# A nanobody against a BON domain-containing protein

A lone tryptophan projects from a short helix of the target, a BON domain-containing protein from Acidimicrobiales. Nearby, a second helix ends in an arginine, an aspartate and a phenylalanine. These helices and their adjoining loops form the site for a designed nanobody. Every structure and binding outcome here is a computational prediction, not a measurement.

Target sequence: MRYEIHVDERIGASSSEWFDGMHITSGSEGTTIAGDVADQSALHGLLDRVRDFGLTVVSVTRVDPDPKERS

Starting nanobody: QVQLVESGGGVVQAGGSLRLSCAASGSTSSITTMAWYRQAPGNVRRLVAAIRTGDGATNYEDSVRGRFTISRDNAENTVSLQMNSLKPEDTAIYYCNVAYWNPRRRRSDNSWGQGTQVTVSS

Folding the sequences together gives this model.
């Protein structure tokens, strides 16, 4: 399942290693941490990593294509 | 709770050096990460460097890598940022942040310092 986490602070793309290799996109409005998350346990682990940096979570969004959706 | 005392900011010419220090007190045995952030006027807060207390791993923003060094004194629960080869672009308010486990709330919490101004003149 693909997730996107938006935080208020900017962090550099080199921080990807601290977030299990997630893709980091940083801009003037903050940072998006995005990638595939295996299960709810992995999601909670990722959020713990976010808290370890003291980041302010703005949103957590699951972005999975529905298998029943037309492509 | 964890209280933070920052020091070491000031005015310096480009090419100069400053050392920031942040001393943590209170429930410091539960600290997991210590970090420095900076914020320039009109911008969001940006991570500069972080150090993980468990293994000492460090993380640096690309624009400061090779110029800034984060370090921690475990005995004093002090995190420092040595800033060399300073540029006008480094001008900002620098904030200390610590992440710690709060057993009463059963979650990670964060403490922020009040900020210390660093000004680099050309």
């Amino acid at each position: 399942m693909r997730y996107e986490i938006h935080v208020d602070e900017r962090i550099g793309a080199s921080s990807s290693e601290w977030f299990d290799g997630m893709h980091i996109t940083s801009g003037s409005e903050g940072t998006t941490i995005a990638g595939d998350v295996a299960d709810q346990s992995a999601l909670h682990g990722l959020l713990d990593r976010v808290r370890d940096f003291g980041l302010t979570v703005v949103s957590v969004t699951r972005v999975d294509p529905d298998p029943k959706e037309r492509s | 709770q964890v209280q933070l005392v920052e020091s070491g900011g000031g005015v310096v010419q480009a090419g100069g050096s400053l050392r920031l220090s942040c001393a943590a007190s209170g429930s410091t045995s539960s600290i997991t990460t210590m970090a420095w952030y900076r914020q320039a006027p009109g911008n969001v807060r940006r991570l500069v460097a972080a150090i993980r207390t468990g293994d000492g791993a460090t993380n640096y923003e690309d624009s400061v890598r090779g110029r800034f060094t984060i370090s921690r004194d475990n005995a004093e629960n002090t995190v420092s940022l040595q800033m060399n080869s300073l540029k006008p672009e480094d001008t900002a308010i620098y904030y200390c942040n610590v992440a710690y486990w709060n057993p009463r709330r059963r979650r990670s919490d964060n403490s922020w310092g009040q900020g210390t101004q660093v000004t680099v003149s050309s």

Residues are numbered sequentially along each chain, not by an antibody scheme, and all substitutions are in the binder. In the starting model, CDR2 lies against target W18, while CDR1 and CDR3 meet the target stretch from R51 to G54. Framework residues R45 and L47 make backbone hydrogen bonds with target R10.

## The helix end around target D52

Trial 1 introduces N97Q+S108L in CDR3, where N97 grazes target F53 and G54 and S108 rests against target R51. Checked in silico, the pair looks like a downgrade from the starting design. Q97 packs against target G54, L108 keeps the contact with target R51, and binder A50 reaches target F53. The added packing does not explain the loss, and neither substitution is kept.

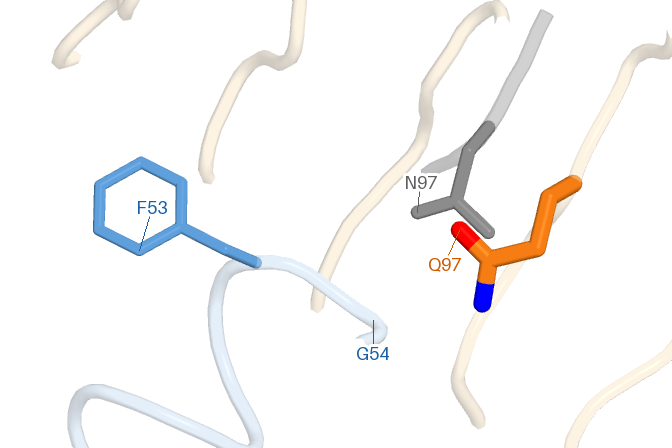
N97Q beside target F53 and G54, with the old side chain in gray, the new one in orange and target residues in blue. Only one of the repeated predictions is pictured each time, with dashes for its possible hydrogen bonds; only those that persist from model to model count as bonds in the text.

Trial 2, N97Y+A99V, enlarges both N97 and its CDR3 neighbor A99, which sits against target D52. Per the model, this probably lowers affinity sharply. No reliable pose emerges, so the new contacts are unknown. An aromatic ring and a branched side chain may together be too bulky beside the helix end.

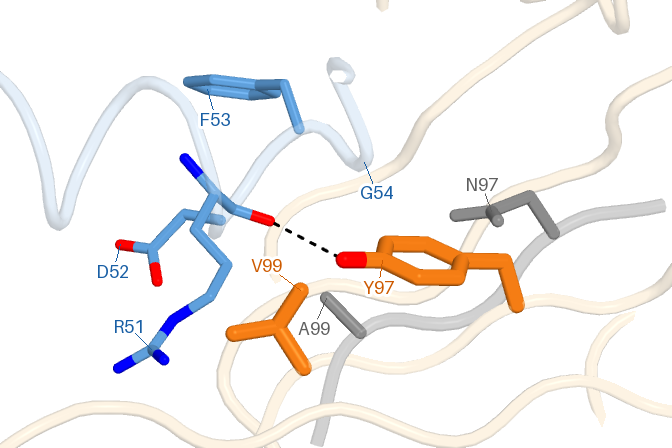
N97Y+A99V with target R51, D52, F53 and G54.

Trial 3, T33S+N97S, shortens N97 and removes a methyl group from T33, a CDR1 residue touching target D52. The predicted effect on binding is strongly negative, and the nanobody cannot be placed with confidence. Both larger and smaller replacements for N97 have now fared poorly, which suggests a specific fit for asparagine, although each came with another change.

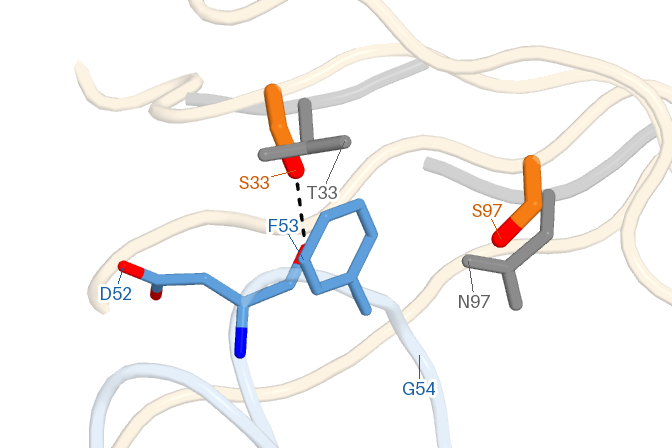
T33S+N97S with target D52, F53 and G54.

Trial 4 is S108Q+N110T. In CDR3, S108 contacts target R51, while N110 lies against target G54 and hydrogen bonds to its backbone. In silico, the variant looks like a large downgrade, with no dependable pose. Threonine is shorter than asparagine and branches near the main chain, so it may be unable to make the same bond.

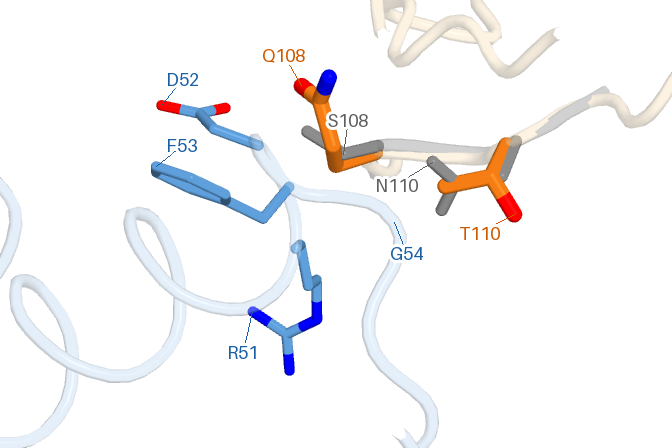
S108Q+N110T, overlaid on the earlier design's pose, with target R51, D52, F53 and G54.

Trial 5, R52T+S108Y, replaces the CDR2 arginine lying against target W18 and the serine beside target R51. Affinity probably falls steeply, according to the model, which finds no convincing arrangement of the complex. Arginine offers an indole ring a broad surface that threonine cannot match, though crowding by the tyrosine could also be responsible. The starting design remains the best design so far.

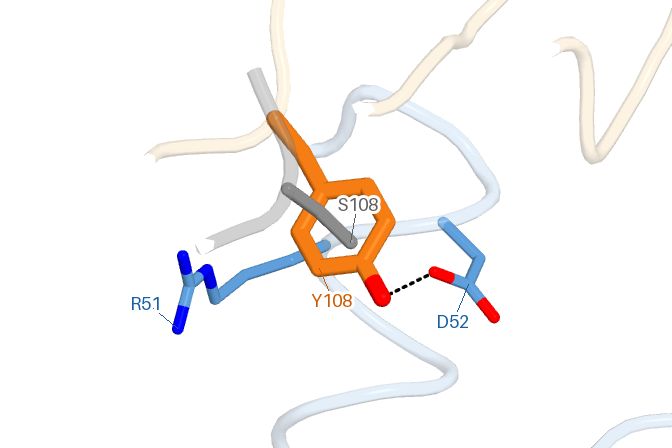
S108Y with target R51 and D52.

Trial 6 makes T32K+G54S. T32 in CDR1 only brushes target D52, and the binder's own G54, in CDR2, has no persistent target contact. The computed effect on binding is positive, and this becomes the best design so far.

K32 packs against target D52 and forms a salt bridge with it, while binder S54 still has no steady partner. Binder A50 gains contact with target F53, and framework W112 with target E9. Meanwhile, binder T33 leaves target D52, and framework Y37 loses its hold on target L55 and the F53 backbone. Charge pairing is a plausible source of the gain, but it cannot be separated from the serine or these rearrangements.

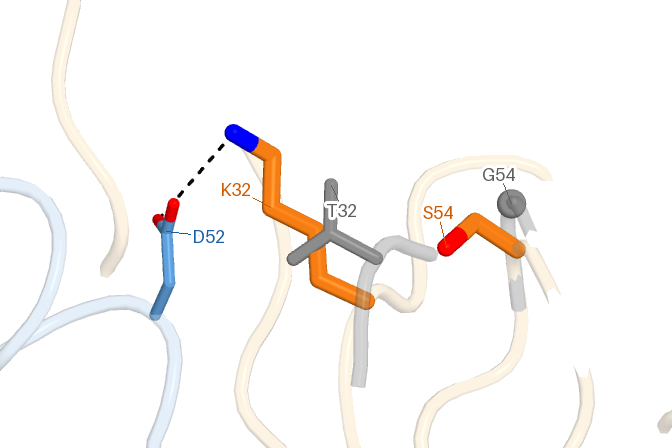
T32K+G54S with target D52.

## CDR3 and the margin of CDR2

Trial 7 adds T58I+N110Q to this design. T58 in CDR2 is at the fringe of target W18, and N110 bonds to the backbone of target G54. The computational check points to a severe downgrade and yields no trustworthy pose. Glutamine retains the amide, but its extra methylene may carry that group past its backbone partner.

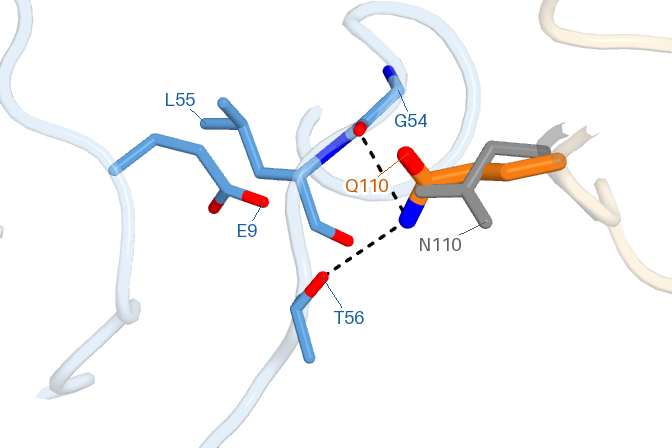
N110Q with target E9, G54, L55 and T56.

Trial 8 is I51Y+S108R. Binder I51 in CDR2 scarcely reaches target W18. In the best design so far, S108 nestles against target R51 and D52 and hydrogen bonds to the latter. Per the model, the pair probably lowers affinity.

Binder Y51 has no lasting target contact, while R108 packs against target D48 and R51 and forms salt bridges with target D48 and D52. Binder T33 and Y37 recover their earlier contacts, but binder R107 parts from target R51, and W112 from target E9. The salt bridges may come at the cost of a shifted CDR3, or the tyrosine may disturb CDR2.

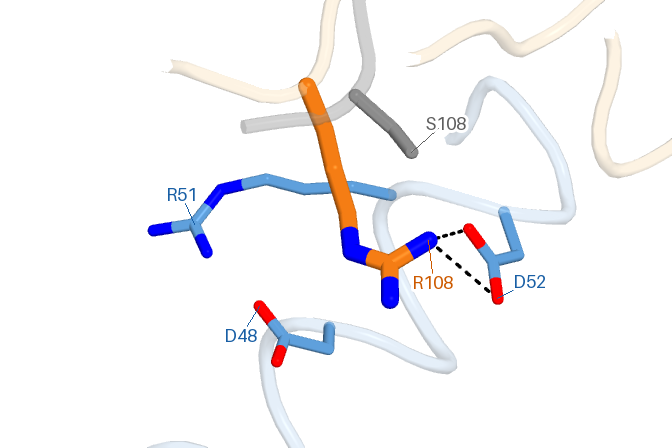
S108R with target D48, R51 and D52.

Trial 9, S108I+N110G, replaces the CDR3 side chains that hydrogen bond to target D52 and G54. The modelled effect on binding is negative. The nanobody adopts a different pose, in which I108 lies against target E9 and W18 and pairs its backbone with target R10 and G12, while G110 just skims target W18. The original polar pair may therefore help set the binder's orientation.

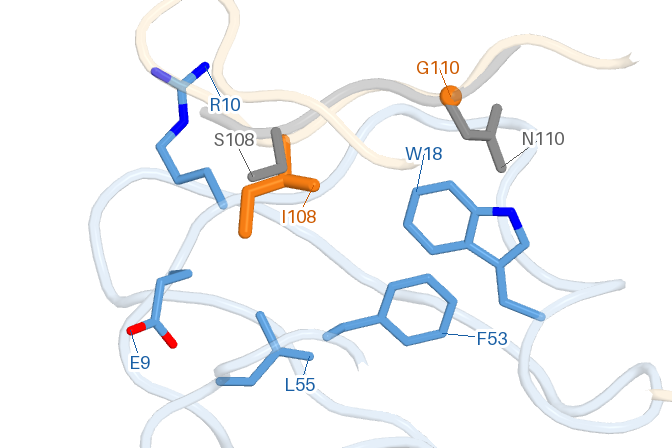
S108I+N110G, with the earlier binder overlaid on the variant's pose, beside target E9, R10, W18, F53 and L55.

## Target W18 and the neighboring helix

Trial 10, A57D+T58R, puts opposite charges at two CDR2 positions that lightly touch target W18. Checked in silico, it looks like a downgrade. D57 packs against and hydrogen bonds to target W18, R58 stays marginal, and binder A50 shifts from target F53 to W18. One possible cost is that the new carboxylate sits near target E17, where repulsion could outweigh the bond.

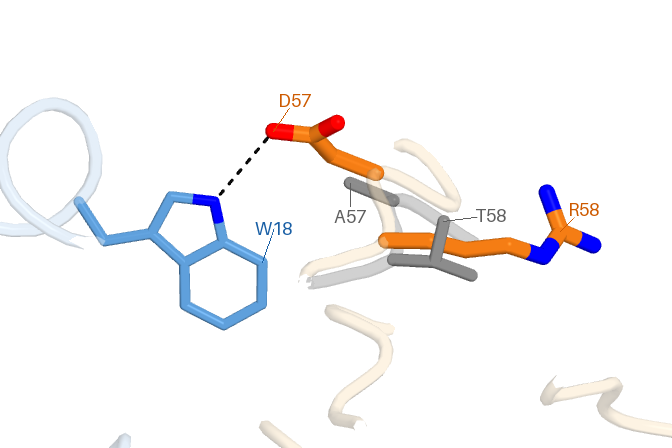
A57D+T58R with target W18.

Trial 11, R52Q+N110L, changes the arginine on target W18 and the asparagine on target G54. The model expects much weaker affinity and leaves the pose unresolved. Leucine resembles asparagine in shape, but its side chain cannot hydrogen bond, and glutamine offers the indole less surface than arginine. Either loss could matter.

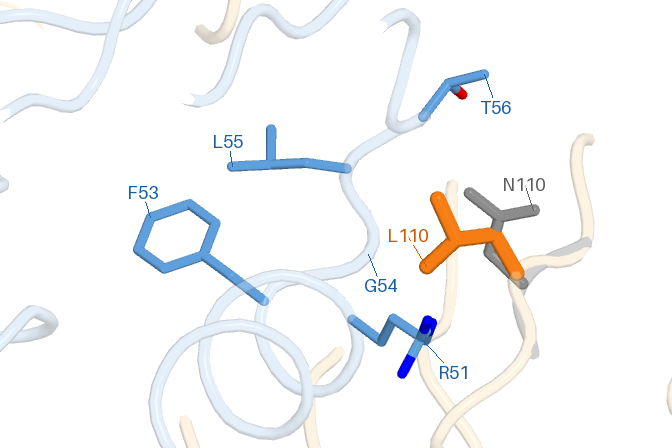
N110L, overlaid on the earlier design's pose, with target R51, F53, G54, L55 and T56.

Trial 12, A99P+S108A, alters two CDR3 residues that contact target D52, with S108 also touching target R51. The predicted effect is strongly negative, and no credible complex is obtained. Proline may distort the backbone leading into the loop, while alanine lacks the hydroxyl that bonds to the aspartate. The best design so far still carries only T32K+G54S.

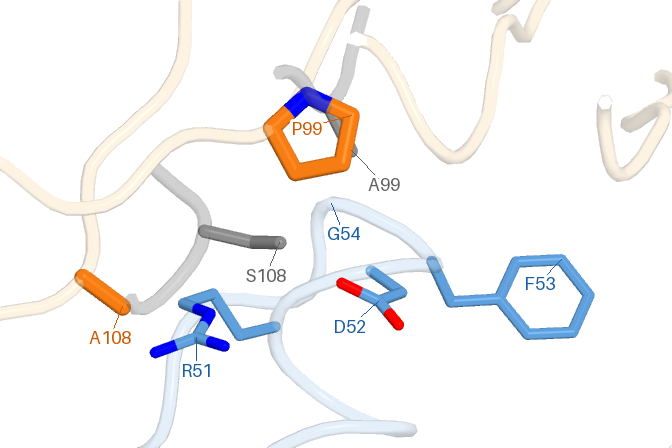
A99P+S108A with target R51, D52, F53 and G54.

Trial 13 makes A57K+N59T in CDR2. A57 has only glancing contact with target W18, whereas N59 lies against target S15 and W18 and hydrogen bonds to S15. In silico, the pair looks like an upgrade, and both substitutions are carried forward.

K57 runs alongside target W18 and forms a salt bridge with target E17. T59 gives up the bond to target S15 and packs against target W18 and F53. Lysine plausibly suits this spot by offering methylenes to the ring and a positive tip to the glutamate. That reading also fits the poorer result with aspartate, though neither trial isolates position 57.

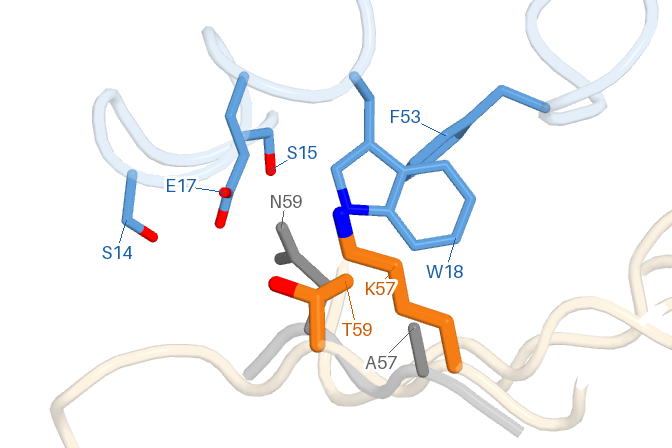
A57K+N59T with target S14, S15, E17, W18 and F53.

Trial 14, T59Q+W101Y, replaces the new threonine on target W18 and F53, along with a CDR3 tryptophan that has no regular target contact. Per the model, this probably boosts affinity, making it the best design so far. Q59 hydrogen bonds to target S14 and W18 and packs against target S15 and W18, while Y101 remains without a stable partner. The contacts point to glutamine's reach and polar tip as the likely advantage, although an indirect contribution from Y101 is possible.

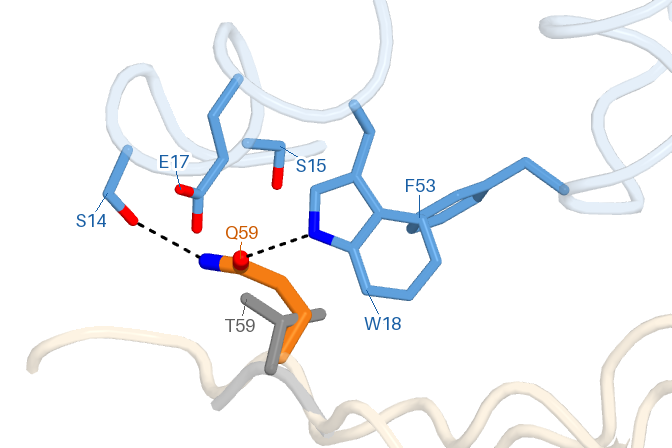
T59Q with target S14, S15, E17, W18 and F53.

## CDR3 opposite target R51 to G54

Trial 15 is R52S+N97L. Binder R52 lies on target W18, and N97 is in faint contact with target F53 and G54. The computed effect on binding is strongly negative, and the pair is dropped.

S52 still touches target W18, and L97 packs against target F53 and G54. Binder Y37 regains target F53 and L55, and Q59 adds a bond to target S15. However, binder N110 loses its bond to the target G54 backbone, and packing is lost between binder T33 and target F53 and between binder S108 and target D52. Leucine may displace its neighbors, while serine probably covers the indole less well.

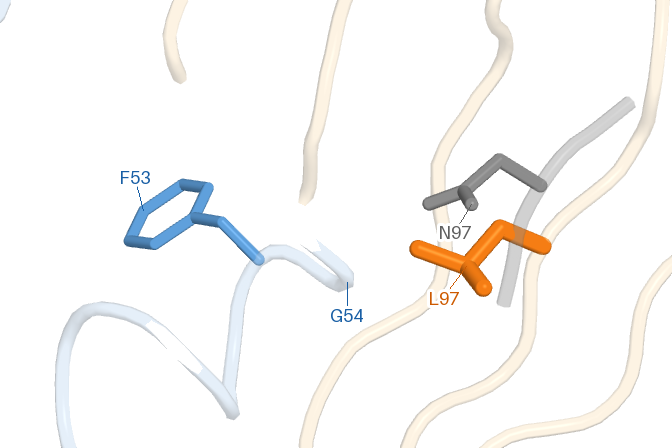
N97L with target F53 and G54.

Trial 16, N97S+R107T, shortens the same asparagine and replaces a CDR3 arginine that packs against target R51 despite their like charges. Checked in silico, it looks like a major downgrade, with no pose reliable enough to interpret. Any relief of repulsion seems to be outweighed, perhaps by lost arginine packing or by the change at position 97.

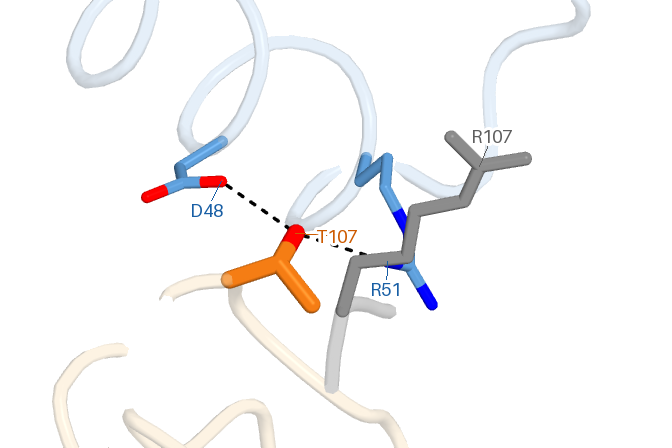
R107T with target D48 and R51.

## The whole interface

The best design overall comes from trial 14 and carries T32K+G54S+A57K+N59Q+W101Y relative to the start. It is predicted to bind far better than the starting nanobody, with a confidently modelled interface.

Final sequence: QVQLVESGGGVVQAGGSLRLSCAASGSTSSIKTMAWYRQAPGNVRRLVAAIRTSDGKTQYEDSVRGRFTISRDNAENTVSLQMNSLKPEDTAIYYCNVAYYNPRRRRSDNSWGQGTQVTVSS

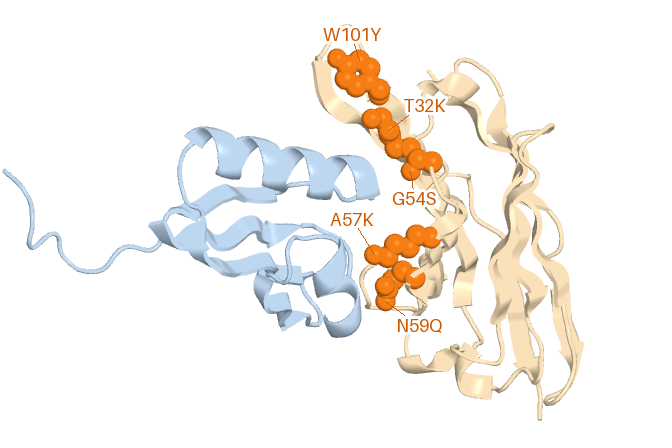
The final complex, with the target in pale blue, the binder in pale orange and side chains that differ from the start as orange spheres.

The predictions favor long side chains with polar tips around target W18: arginine at binder position 52, lysine at 57 to reach target E17, and glutamine at 59 to bond with target S14 and W18. Lysine at binder position 32 also accompanies a gain, although its salt bridge to target D52 is not among the final contacts. The framework supplies backbone pairing from R45 and L47 to target R10, with L47 packing against target I11 and F53, but no trial tests these positions.

Along target R51 to T56, the predictions favor keeping compact binder residues: alanine at 99 and serine at 108 against target D52, asparagine at 110 to bond with target G54 and T56, and asparagine at 97 despite its slight contact. They argue against resizing these residues, removing their polar groups, shortening binder R52 or placing an acid near target E17. Because every substitution was tested in a pair, these preferences are inferences. Taken together, they suggest preserving the close polar fit of CDR3 and seeking additional contacts around the target's tryptophan.